The target is a domain of human RNA-binding protein 12 (RBM12): FCVYLKGLPFEAENKHVIDFFKKLDIVEDSIYIAYGPNGKATGEGFVEFRNEADYKAALCRHKQYMGNRFIQVHPITK

Its binding site, a patch of strands and adjoining loops, faces an antibody Fv with a heavy chain (HC) and a light chain (LC), starting from: VH: QVQLVQSGAEVKKPGASVKVSCKASGYTFTSYYMHWVRQAPRQGLEWMGMINPSEGETRLNQKFKDRVTMTRDTSTSTVYMELSSLRSEDTAVYYCARSYWDTGSYYFDYWGQGTLVTVSS VL: DIVMTQTPLSLSVTPGQPASISCRSSESLLYTDGETYFYWYLHKPGQPPQLLIYEVSNRFSGVPDRFSGSGSGTDFTLKISRVEAEDVGVYYCMQSIELPYTFGGGTKVEIK

The predicted pose of the binder on its target:
Amino acid sequence: FCVYLKGLPFEAENKHVIDFFKKLDIVEDSIYIAYGPNGKATGEGFVEFRNEADYKAALCRHKQYMGNRFIQVHPITK
Amino acid sequence: QVQLVQSGAEVKKPGASVKVSCKASGYTFTSYYMHWVRQAPRQGLEWMGMINPSEGETRLNQKFKDRVTMTRDTSTSTVYMELSSLRSEDTAVYYCARSYWDTGSYYFDYWGQGTLVTVSS
Amino acid sequence: DIVMTQTPLSLSVTPGQPASISCRSSESLLYTDGETYFYWYLHKPGQPPQLLIYEVSNRFSGVPDRFSGSGSGTDFTLKISRVEAEDVGVYYCMQSIELPYTFGGGTKVEIK
């Protein structure tokens, strides 16, 4: 049960992903944030949930805010 | 039909607090963010913050963070904005406005009628 | 904070003539979903603000087709093809890509 994240802020770290999905049972060691050559997040990431109910709840957080910008939460296809 | 009805005008002294209400009707209250936007005399519009009425979580303009509180009462479909430690610069018309977030756009489709708050000695 | 700069500050327009209002943002308003989070509002005398244009160029319900929006990235324009008496008021641009939401300083449109 994995989601794809877009629009992550430059300063995004695992702790920000954990806080964004607070109250959901995330697999914390599954958190992936893509970083560019300058050491800043490229805006993409992935995270896994332990059960389907929390995965569906995570999808409902689409366009909610991490810091000052909203982020996209998409189901992983393929 | 969507309506946002605000509480009446208020006159306050510096240092006091004001609490403005915004009662929503004609839609599912918990499905839309509610925002507060103010306009001081001869000034532009200024966004103060928003509340998710489903869970009560707020996002506040850092300019007001220590002085503004936003709450809601889902049983009456009402949002409140309280501004404390009032200054003369806080004299403004305060608007509530709802935004739709489901379609990938955050804009204010309906606004309350505005509440004039006057802060004077 | 994203600064929104409107020009001109005011317009005095002969009825039936075109009007054009510019708004520039200090940062790109294009988001990773391909949408641009830029809007135009009209504040008529004695009324609350009302939405005219969402996402750069889309007219909101009930807005006459004499209003058109254009632009991309950081540079945006609202055009009124033929100004009418009911178009009097202050026009504001807004961005919602980043908190806090910010508005332009406004452009007052009057009939001369």
């Amino acid at each position: 049960f994995c989601v794809y994240l877009k629009g992550l802020p430059f300063e995004a770290e695992n702790k920000h992903v954990i806080d964004f999905f607070k109250k959901l049972d995330i697999v914390e060691d599954s958190i992936y944030i893509a970083y560019g050559p300058n050491g800043k997040a490229t805006g993409e990431g992935f995270v896994e949930f332990r059960n389907e109910a929390d995965y569906k709840a995570a999808l409902c957080r689409h366009k909610q805010y991490m810091g000052n910008r909203f982020i996209q939460v998409h189901p992983i296809t393929k | 039909q969507v309506q946002l009805v605000q509480s009446g005008a208020e006159v306050k002294k510096p240092g006091a607090s004001v609490k403005v209400s915004c009662k929503a009707s004609g839609y599912t209250f918990t499905s839309y963010y509610m925002h507060w936007v103010r306009q001081a005399p001869r000034q532009g519009l200024e966004w103060m913050g928003m509340i998710n009425p489903s869970e009560g979580e707020t996002r506040l303009n850092q300019k007001f963070k220590d002085r503004v509180t936003m709450t809601r009462d889902t049983s009456t479909s009402t949002v409140y904005m309280e501004l404390s430690s009032l200054r003369s610069e806080d004299t403004a018309v305060y608007y509530c406005a709802r935004s739709y977030w489901d379609t990938g756009s955050y804009y204010f489709d309906y606004w309350g009628q505005g509440t004039l708050v006057t802060v004077s000695s | 904070d994203i600064v929104m700069t409107q020009t001109p500050l005011s317009l005095s327009v002969t009825p039936g003539q075109p009007a054009s209002i510019s708004c520039r943002s200090s940062e790109s308003l294009l988001y990773t979903d391909g949408e641009t989070y830029f809007y135009w509002y009209l504040h008529k005398p004695g009324q609350p603000p009302q939405l005219l244009i969402y996402e750069v160029s889309n007219r909101f319900s009930g807005v006459p087709d004499r209003f058109s929006g254009s632009g991309s990235g950081t540079d945006f324009t609202l055009k009124i093809s033929r100004v009418e008496a009911e178009d009097v008021g202050v026009y504001y641009c807004m961005q919602s890509i980043e908190l806090p939401y910010t508005f332009g300083g406004g452009t007052k449109v009057e009939i001369k």

All structures and binding effects here are predicted, and none is measured. Numbering runs sequentially along each chain; binder residues carry HC or LC, and unprefixed residues are the target's.

The site centres on K63 through Q72. Initially, Y65 lies against HC M50, HC R59, HC Y106 and LC L99 and hydrogen-bonds to LC Y101. F70 meets HC Y106, LC Y31 and LC Y37. R69 forms salt bridges with LC E27 and LC E98, and K63 with LC D33. Each variant is compared with the template, the best design so far.

What does HC Y33W/H35N/N52Q do to binding?

Result: Predicted binding is essentially unaltered, so the template stays. In CDR-H1, HC Y33 grazes Q64, while the larger tryptophan and the other new residues find no steady partner. HC E55 gains a salt bridge to K23, perhaps offsetting the lost packing of HC R59 against Y65 and LC E98 against N68.

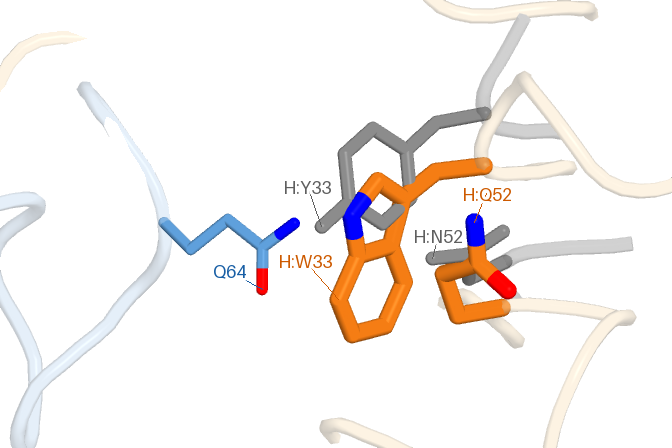
HC Y33W/N52Q near Q64, with old side chains gray, new ones orange and target residues blue. Here and below, any dashes link polar atoms that lie close in one sampled model; the text counts only contacts that most of the models share.

Does HC H35N/N52W outperform the template?

Result: No, it probably underperforms in the prediction and is set aside. Neither original residue holds the target, and the variant cannot be placed reliably. Tryptophan may be too bulky for this spot in CDR-H2, but no contacts confirm that.

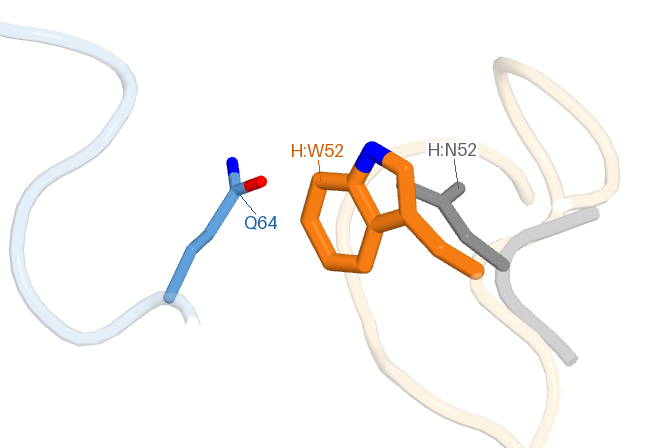
HC N52W, shown with Q64.

Is the effect of HC H35N/S99D on affinity positive, negative, or null?

Result: Negative, as computed, and the template stands. Neither replaced residue has a steady target contact, and no dependable binding geometry emerges. A charge at the base of CDR-H3 might unsettle that loop, though the two changes are not separated.

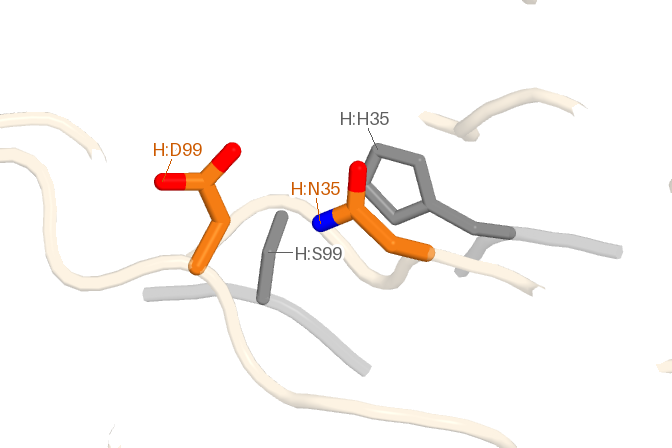
The HC H35N/S99D changes up close.

What is the binding consequence of LC S96L/I97E?

Result: Predicted binding is probably reduced, so neither change is kept. In CDR-L3, LC S96 brushes Y65 and F70, and LC I97 brushes N68, R69 and F70. Glutamate could in principle pair with R69, and leucine with the rings, but the variant's placement is too uncertain to show either.

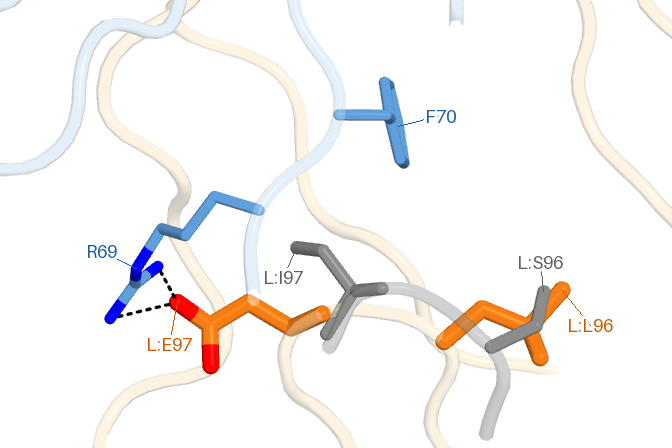
LC S96L/I97E beside R69 and F70.

Does HC H35N/N52Q/Y100T bind better than the template?

Result: Yes, it is predicted to, and it becomes the template. The longer HC Q52 just reaches Q64, while HC positions 35 and 100 have no steady contact before or after. The first two changes gave no gain alongside HC Y33W, which hints that a smaller residue at HC 100 helps, possibly by reshaping CDR-H3.

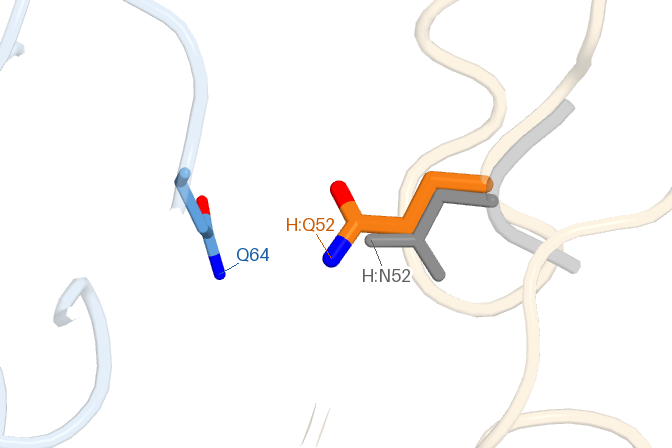
HC N52Q, shown with Q64.

Is the effect of HC E57Y/T100Y positive, negative, or null?

Result: Negative for modelled affinity, so both are dropped. In CDR-H2, HC E57 only skims K22, whereas tyrosine rests against Q64 and hydrogen-bonds to the Y65 backbone. The binder shifts, gaining hydrogen bonds to K63 and Q64 but losing the LC E27 bridge to R69, the HC R59 bond to the Y65 backbone and LC Y31 packing against Q72. That trade may be unfavorable, or the restored bulk at HC 100 may be costly.

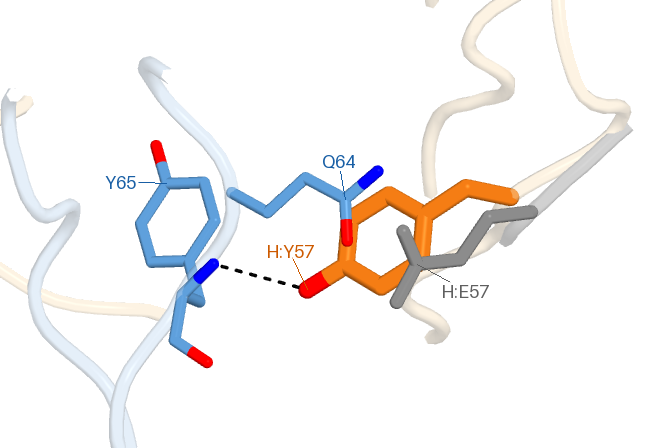
HC E57Y with Q64 and Y65, the old binder overlaid on the new pose.

How does HC Q52H/T100G affect binding?

Result: Computed binding is about the same, and the template is retained. Histidine grazes Q64 as glutamine does, and HC W101 gains packing against Q64. Glycine, like threonine, has no steady contact, suggesting that HC 100 needs no side chain.

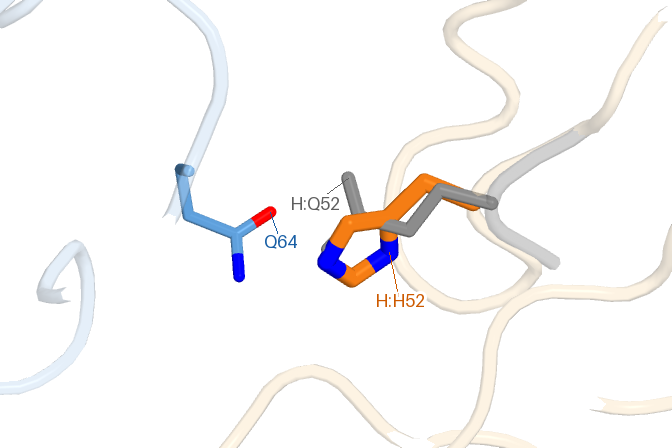
HC Q52H beside Q64.

Does HC S54D/T100G/S105Y outperform the template?

Result: Yes, it outperforms in predicted binding and is the new template. None of these CDR-H2 and CDR-H3 positions steadily touches the target before or after, so direct contacts do not explain the gain. Loop shape may matter, but no single change can take the credit.

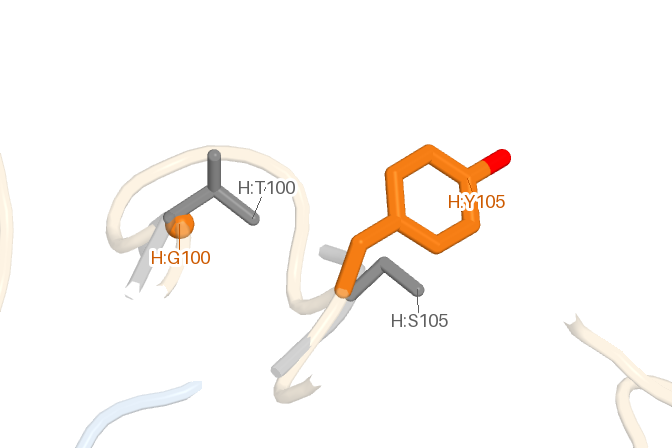
The HC T100G/S105Y changes up close.

Which way does affinity move with HC W101Q and LC T32Y/I97Y/E98Q/L99H?

Result: Sharply downward in the prediction, and the variant is discarded. In the template, HC W101 lies against Q64, LC T32 hydrogen-bonds to K6 and Q72, LC I97 and LC E98 press against R69, and LC L99 covers Y65 and N68. The variant has no reliable placement. Removing the charge that pairs with R69, along with nonpolar packing surface, plausibly hurts, but the five changes cannot be disentangled.

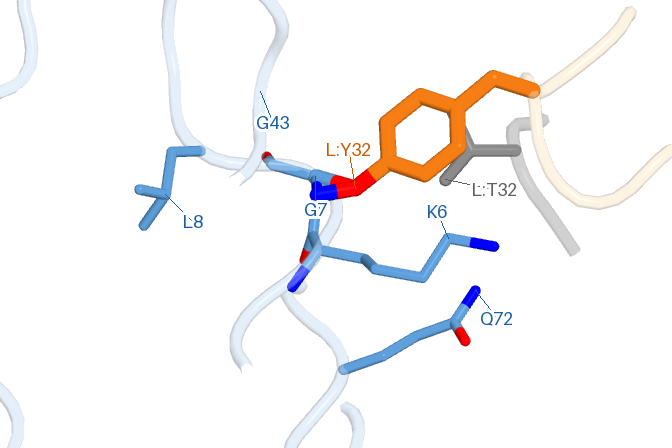
LC T32Y among K6, G7, L8, G43 and Q72.

What happens to binding with HC E57W/R59T and LC Y31N/S96I/Y101T?

Result: Predicted binding is greatly reduced, and the template holds. The short threonines lose the hydrogen bonds from HC R59 to the Y65 and G67 backbone and from LC Y101 to Y65. LC N31 merely skims the surface where tyrosine gripped F70 and Q72. HC W57 trades a salt bridge with K22 for packing against R61 and Q64, and LC I96 settles against F70. The binder shifts, and LC E27 and LC T32 lose their partners. The new contacts seem a poor substitute for side chains that both pack and hydrogen-bond.

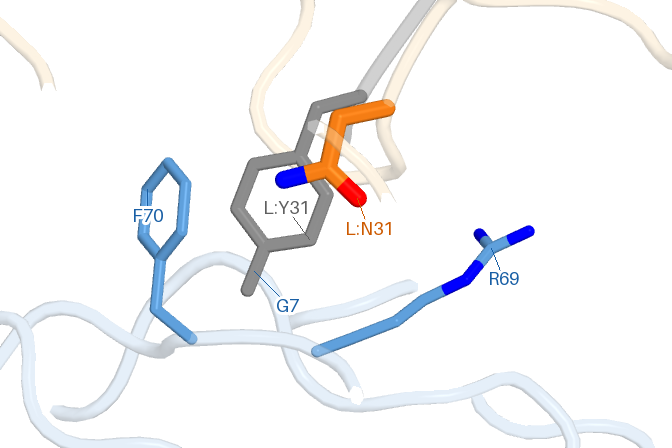
LC Y31N with G7, R69 and F70, the old binder overlaid on the new pose.

Does HC D54S/Y105E with LC E55Q/V56G/F60A beat the template?

Result: Yes, its modelled binding is stronger, and all five changes are carried forward, including the return to HC S54. None of these positions, three of them in CDR-L2, contacts the target steadily in either design, and LC I97 even loses its packing against R69. The benefit is presumably indirect.

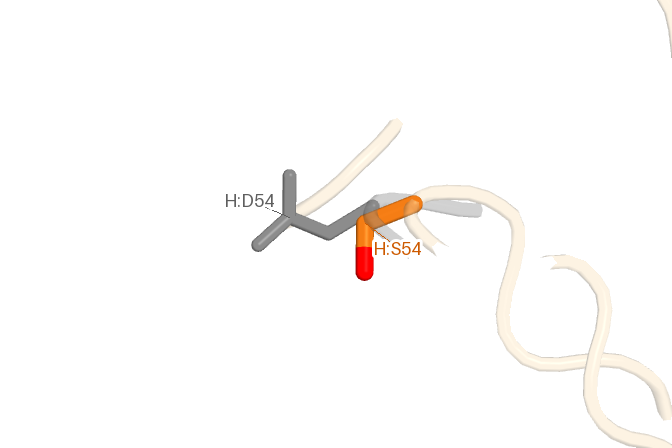
The HC D54S change up close.

Is the effect of HC L60Y with LC Q55L positive, negative, or null?

Result: Roughly null for predicted affinity, so neither is adopted. Both the HC framework position and the CDR-L2 position stay out of steady contact. LC I97 regains R69, while HC R59 loses its bond to the Y65 backbone and LC D33 its bridge to K63.

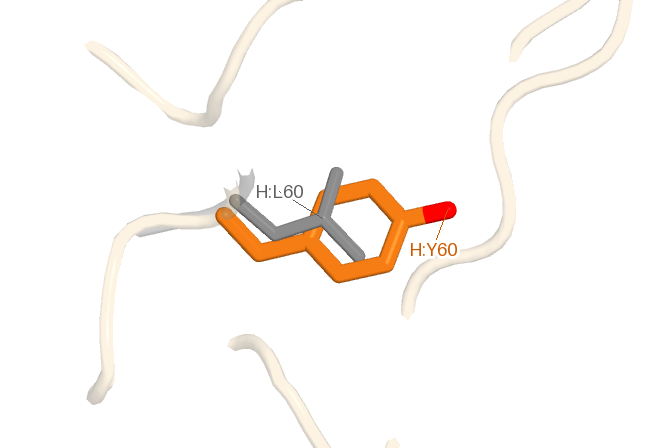
The HC L60Y change up close.

What does HC E105D alone do to binding?

Result: Expected binding is about unchanged, and HC E105 stays. Neither acid engages the target from this CDR-H3 position. Again LC I97 gains R69 as LC D33 loses K63, suggesting that this bridge is dispensable or can be compensated for.

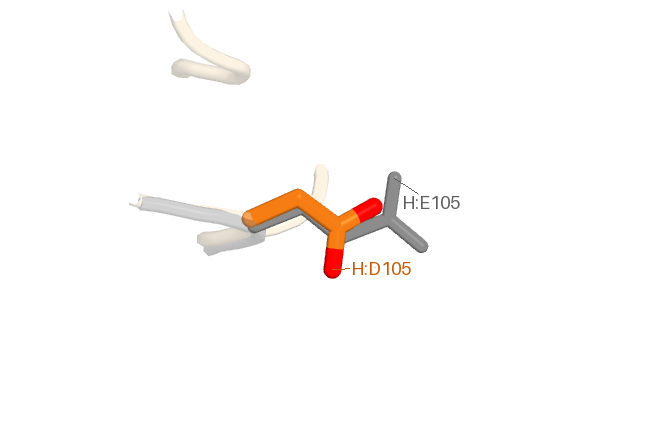
The HC E105D change up close.

Does LC Q55L/L99F outperform the template?

Result: No, it is predicted to underperform and is not kept. LC 55 still has no steady contact, and phenylalanine preserves leucine's packing against Y65 and N68 and its backbone bond to N68. However, HC R59 loses its hold on Y65, and HC G104 its backbone bond to K63. Since LC Q55L was tolerated in another pairing, the larger ring is the likelier cause, perhaps through crowding around Y65.

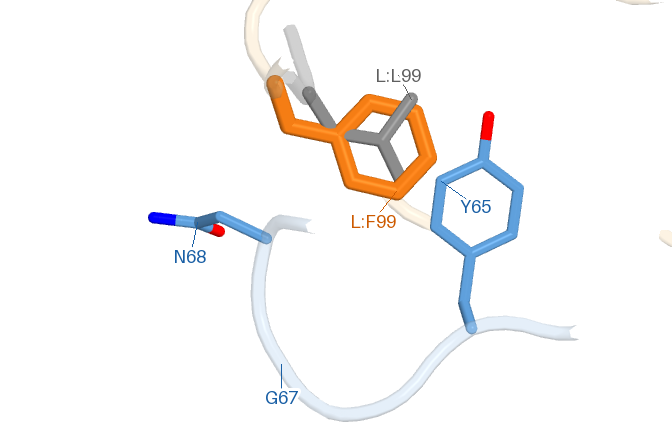
LC L99F beside Y65, G67 and N68.

The best design overall carries HC H35N/N52Q/Y100G/S105E and LC E55Q/V56G/F60A: VH: QVQLVQSGAEVKKPGASVKVSCKASGYTFTSYYMNWVRQAPRQGLEWMGMIQPSEGETRLNQKFKDRVTMTRDTSTSTVYMELSSLRSEDTAVYYCARSGWDTGEYYFDYWGQGTLVTVSS VL: DIVMTQTPLSLSVTPGQPASISCRSSESLLYTDGETYFYWYLHKPGQPPQLLIYQGSNRASGVPDRFSGSGSGTDFTLKISRVEAEDVGVYYCMQSIELPYTFGGGTKVEIK

It is predicted to bind far better than the starting design, with moderate confidence in its modelled interface.

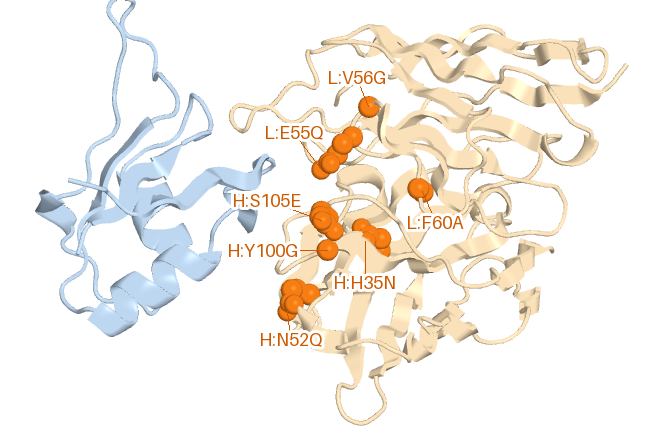
The final complex, with the target pale blue, the binder pale orange and side chains that differ from the start as orange spheres.

So what does this target want from a binder? The predictions favor surrounding Y65 with nonpolar HC M50 and LC L99, plus HC R59 and LC Y101 for hydrogen bonds. They favor tyrosines around F70 at HC 106, LC 31 and LC 37, and acids facing R69 at LC 27 and LC 98, with the LC D33 bridge to K63 seemingly less critical. Aromatic HC W101 at Q64 and small, polar LC T32 at K6 and Q72 extend the interface.

The predicted gains come from grouped changes outside these main contacts, including a small residue at HC 100. The predictions disfavor replacing several contact residues together, probably disfavor extra bulk at LC 99, and do not reward new contacts that shift the binder away from its established ones.